Q: A target glutamate, set in a strongly acidic stretch of helix, is the landmark of this site. The target is a cyanobacterial RelE/ParE family toxin from a type II toxin-antitoxin system, and the binder is a nanobody.

Target: MTGLIPFSIEESENFKRSFKKLRKVHGDAFVELIVEVLEDLIADQYPPNSRQEPLPGKIDLPEGWTFHKLELRFAKGASGQIRLMYLVNSEMFVITPVWIYSHEQFTKRPADADLKSVIREILDC

Starting binder: EVQLVESGGGVVQPGGSLRLSCVASRITSFSPSVAWYRQTPGNQRDWLATIMSSFSRYYADSVKGRFTVSRDNAKNTVYLQMNSLRPEDTALYYCRDRITNYWGQGTLVTVSS

How do they meet?

A: All structures and outcomes here are computed by a prediction model, not measured. Numbering is sequential along each chain, not by an antibody scheme. That glutamate, Glu39, touches binder Ser33, Met52 and Arg98. Nearby, the target offers acidic Glu32, Glu36 and Asp40, and hydrophobic Val31, Val35, Leu38 and Ile42.

Q: How does Thr28Ile, in the binder's CDR1, stack up against the starting design?

A: Roughly level in predicted binding. Neither side chain keeps contact with the target, and the starting design remains the running best.

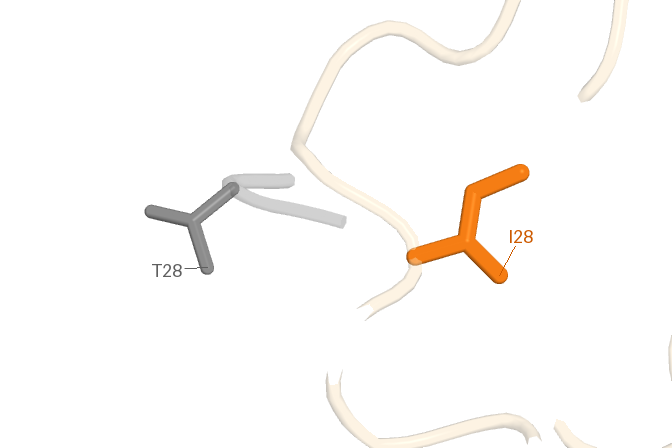
Thr28Ile, with no target residue near enough to draw; close-ups show old side chains gray, new ones orange and target residues blue. Throughout, dashed lines are the polar contacts of just the one model drawn; the description keeps to bonds found in a majority of the models.

Q: What would you anticipate from Tyr58Thr, in CDR2?

A: A large predicted decline. Tyrosine hydrogen-bonds to target Glu11 and rests against it and Val35. With threonine, the model cannot place the binder reliably, perhaps because the short side chain leaves that surface uncovered.

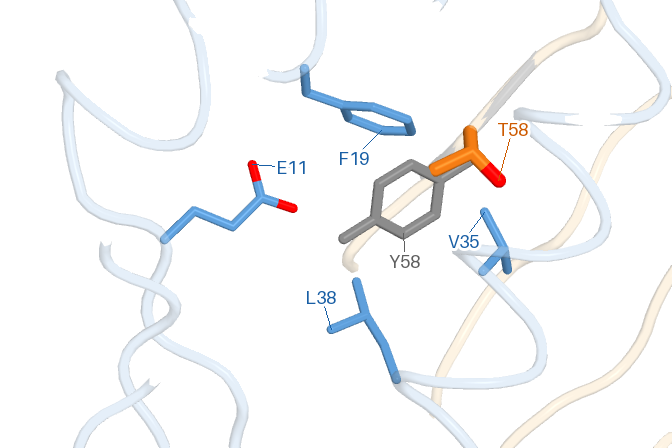
Tyr58Thr overlaid on the earlier pose, with target Glu11, Phe19, Val35 and Leu38.

Q: Would Tyr58Trp make the complex more or less stable?

A: More stable, as modelled. Tryptophan gives up the hydrogen bond but still touches target Glu11 and Val35, and adds Phe19 and Leu38. Broader hydrophobic coverage seems to outweigh that loss, along with the loss of binder Ser33's hydrogen bond and Arg98's contacts to Glu39. This becomes the running best.

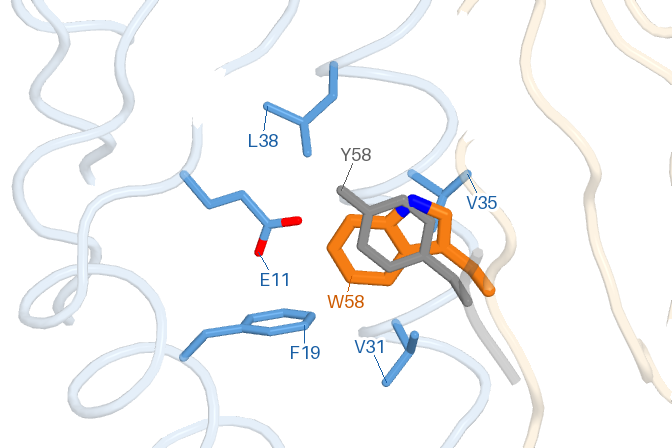
Tyr58Trp with target Glu11, Phe19, Val31, Val35 and Leu38.

Q: If the running best acquires Ser53His, in CDR2, which way does binding move?

A: Downward, the model predicts. In the running best, serine hydrogen-bonds to target Glu39 through both backbone and side chain. Histidine holds no lasting contact, and binder Met52 slips off target Leu38. Ser33 and Arg98 regain bonds to Glu39, apparently without making up the difference.

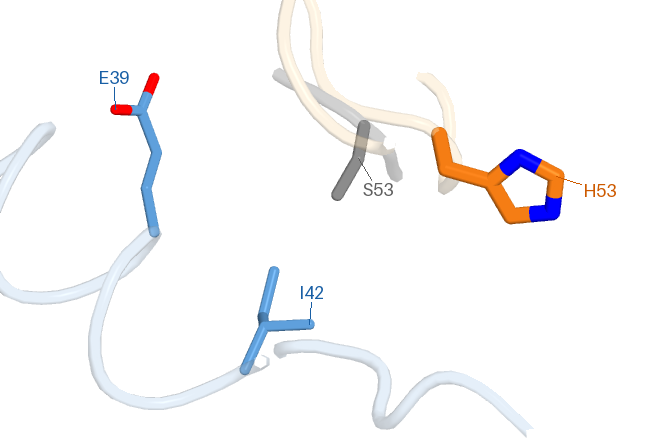
Ser53His with target Glu39 and Ile42.

Q: How does Met52Leu, next door, compare with the running best?

A: Behind it in predicted binding. Methionine lies across target Val35, Leu38 and Glu39, while leucine keeps only Glu39. Although binder Trp47 picks up Val35, the shorter, branched side chain seems unable to replace methionine's flexible reach.

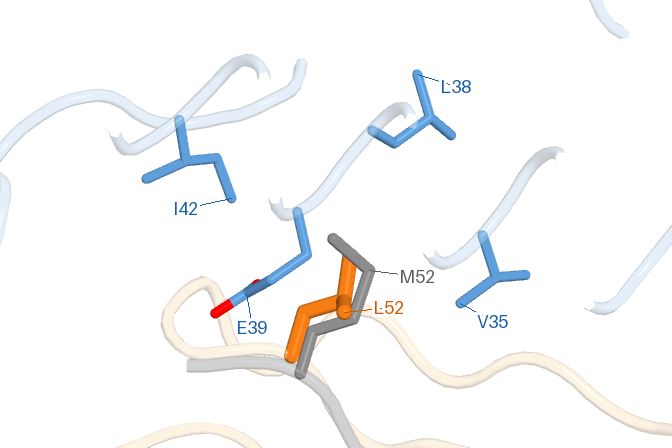
Met52Leu with target Val35, Leu38, Glu39 and Ile42.

Q: What do you expect from Arg98Asn, in CDR3?

A: A steep drop in predicted binding. Arginine leans on target Glu36 and forms a salt bridge with Asp40. Asparagine, short and neutral, probably cannot span that gap, and no dependable arrangement of the complex emerges.

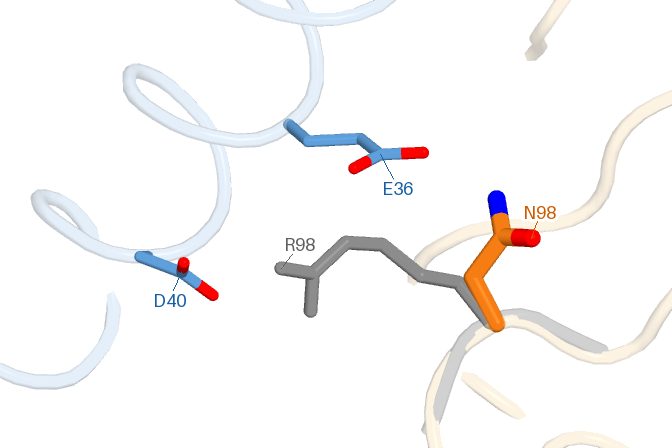
Arg98Asn overlaid on the earlier pose, with target Glu36 and Asp40.

Q: Would the complex be more or less stable with Arg98Lys?

A: Much less stable, by prediction. Lysine still lies against target Glu36, but its salt bridge goes there instead of to Asp40. Positive charge alone is not enough, which suggests that the partner matters.

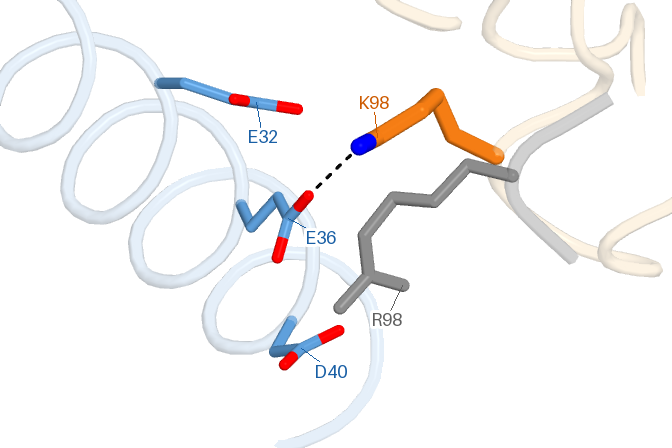
Arg98Lys with target Glu32, Glu36 and Asp40.

Q: Which direction does binding take with Tyr59Trp, in CDR2?

A: Downward in the prediction. Both residues hydrogen-bond to target Arg23 through their backbone, so the contacts leave the decline unexplained.

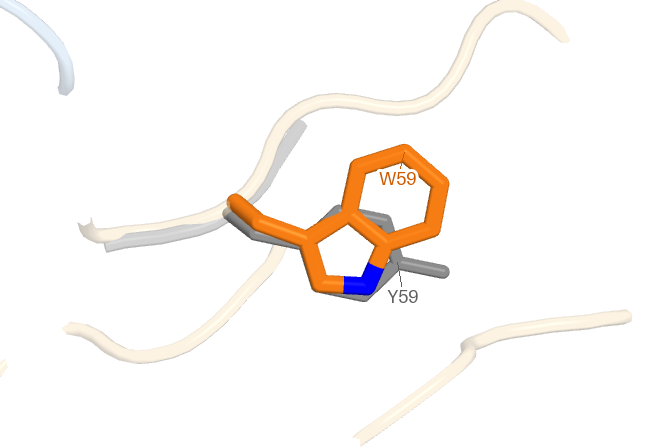
Tyr59Trp, with no target residue near enough to draw.

Q: How does Ser54Phe, also in CDR2, measure up?

A: Far behind the running best, as computed. Serine only grazes target Ile42, and phenylalanine finds no stable partner. Binder Ser56 and Trp58 gain hydrogen bonds to target Glu11, and Trp58 reaches Phe15, but framework Tyr37 and Ala60 lose their packing against target Glu32 and Asp28. The bulky ring may shift how the binder sits.

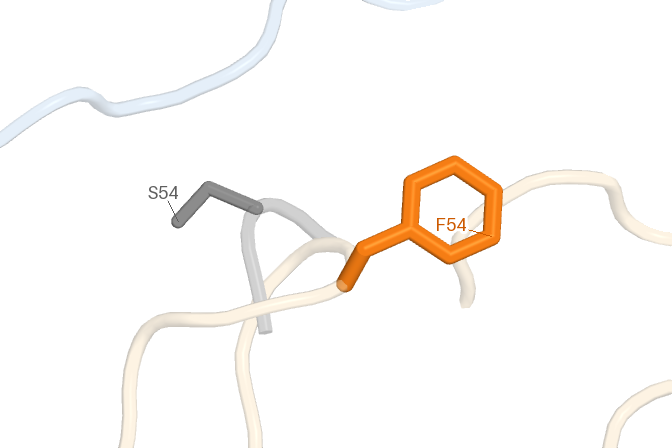
Ser54Phe, with the old binder overlaid on the new pose and no target residue near enough to draw.

Q: What outcome would you anticipate for Arg98His?

A: Essentially no predicted change, so arginine stays. Histidine touches target Glu36 and Glu39 and replaces the Asp40 salt bridge with a hydrogen bond, while binder Trp47 gains contact with target Asp28. Alongside asparagine and lysine, this suggests that engaging Asp40 matters more than carrying a full charge.

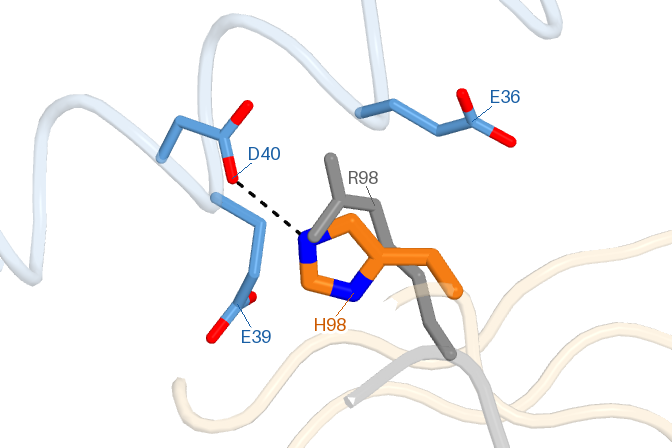
Arg98His with target Glu36, Glu39 and Asp40.

Q: What does Ser54Asp do to the stability of the complex?

A: It raises the predicted stability. Where serine merely brushes target Ile42, aspartate settles against Ile42 and Ser8 and hydrogen-bonds to the backbone of Ile9, in a strand. Binder Trp47 also gains target Val35. A compact acceptor probably suits that exposed backbone, despite the site's overall acidity. The edit joins Trp58 in the running best.

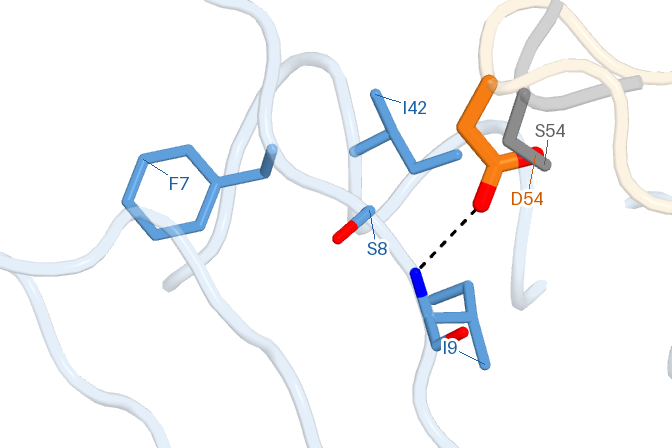
Ser54Asp with target Phe7, Ser8, Ile9 and Ile42.

Q: Suppose the running best takes on Ser53Ile. Where does binding go?

A: Upward, the model indicates. Isoleucine loses serine's side-chain hydrogen bond to target Glu39 but keeps the backbone one, and nestles against Ile42. Binder Ser33 trades packing on Glu39 for a hydrogen bond, and Arg98 regains its salt bridge there. Unlike histidine, isoleucine appears to add hydrophobic contact without disturbing the backbone. It is carried forward with Asp54 and Trp58.

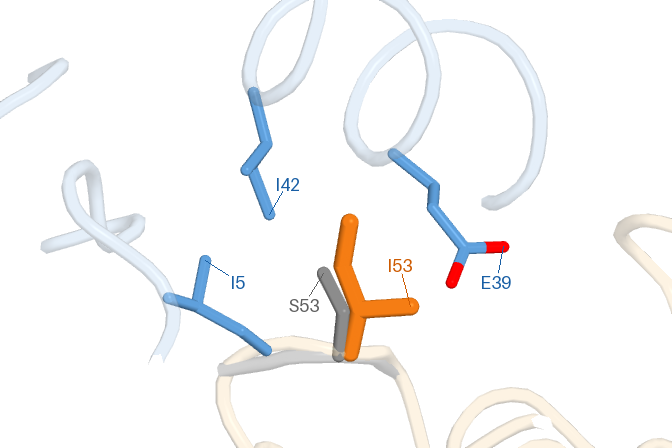
Ser53Ile with target Ile5, Glu39 and Ile42.

Q: How does Arg57Lys, in CDR2, stack up against the running best?

A: About even in predicted binding. Neither residue engages the target consistently, and arginine stays.

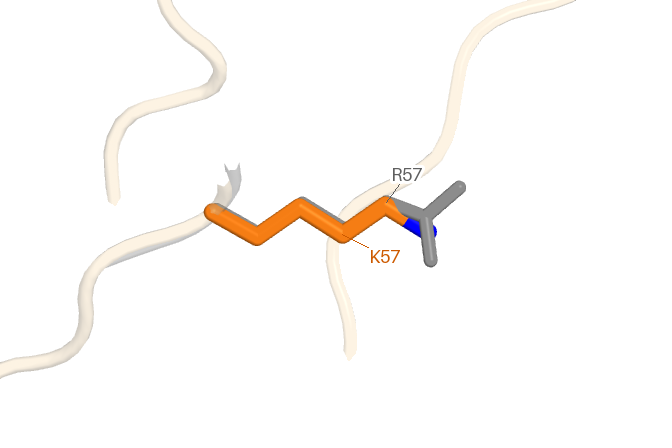
Arg57Lys, with no target residue near enough to draw.

Q: What would you expect from Met52Leu now that its neighbors have changed?

A: A predicted decline again. Leucine touches target Glu39 and Ile42 but abandons Val35 and Leu38. Binder Ser33 gains packing on Glu39, while Ile53 loses its backbone hydrogen bond there. Losing Val35 and Leu38 in both settings strengthens the case for methionine's reach.

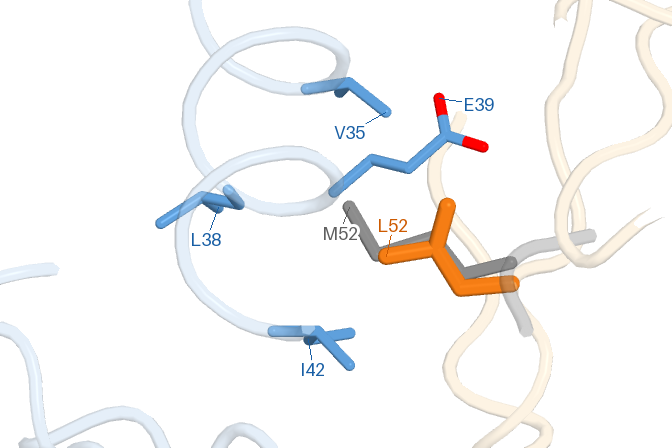
Met52Leu in the updated binder, with target Val35, Leu38, Glu39 and Ile42.

Q: Is the complex more or less stable with Phe55Gly, in CDR2?

A: About equally stable, as modelled. Neither residue has a persistent target contact, so the ring seems to contribute little. The running best keeps phenylalanine.

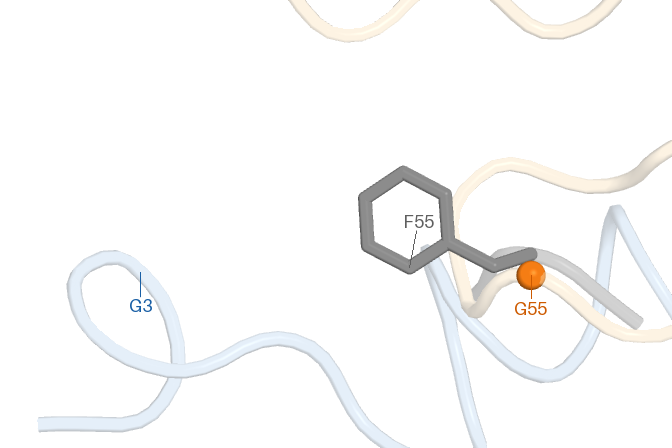
Phe55Gly with target Gly3.

Q: Which way would binding move with Phe30Ser, in CDR1?

A: Downward, by prediction. Neither residue holds on to the target, yet binder Ile53 loses its backbone hydrogen bond to target Glu39. Phenylalanine may support the neighboring loop, though the contacts do not establish that.

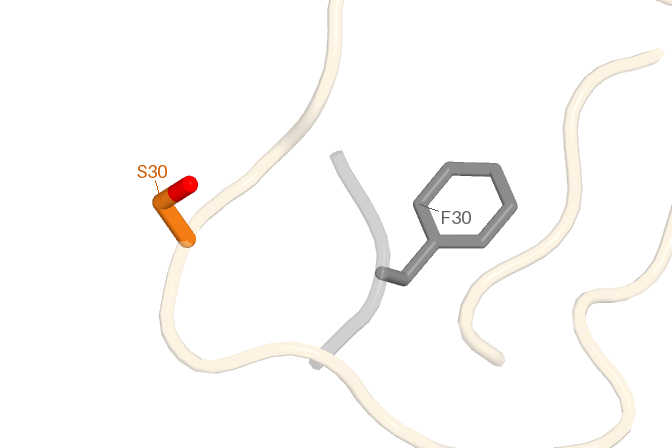
Phe30Ser, with the old binder overlaid on the new pose and no target residue near enough to draw.

Q: Which candidate is best overall?

A: The one combining Tyr58Trp, Ser54Asp and Ser53Ile, all in CDR2. Its predicted binding is far better than the start's, and its interface is modelled with confidence.

Final binder: EVQLVESGGGVVQPGGSLRLSCVASRITSFSPSVAWYRQTPGNQRDWLATIMIDFSRWYADSVKGRFTVSRDNAKNTVYLQMNSLRPEDTALYYCRDRITNYWGQGTLVTVSS

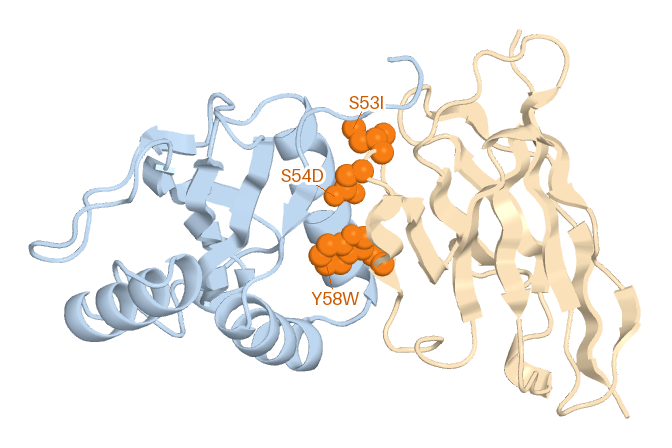
The final complex, with the target pale blue, the binder pale orange and the changed side chains as orange spheres.

Q: What does this target want from a binder?

A: The predictions favor hydrophobic cover for target Val35, Leu38 and Ile42: a broad aromatic ring at binder position 58, methionine's reach at 52, and isoleucine at 53 with its backbone bonded to Glu39. At 54 they favor a small acceptor, aspartate, facing the backbone of target Ile9. At 98 they favor a side chain that engages target Asp40, either arginine or histidine.

Around that core, binder Tyr37 and Arg96 meet target Glu32, Trp47 covers Val31 and Val35, and Asp61 pairs with Arg23, although no edit tests these positions.

The predictions disfavor threonine at 58, leucine at 52, histidine at 53, phenylalanine at 54, and asparagine or lysine at 98. They also favor keeping binder Phe30 and Tyr59, so a side chain without target contacts is not automatically free to change.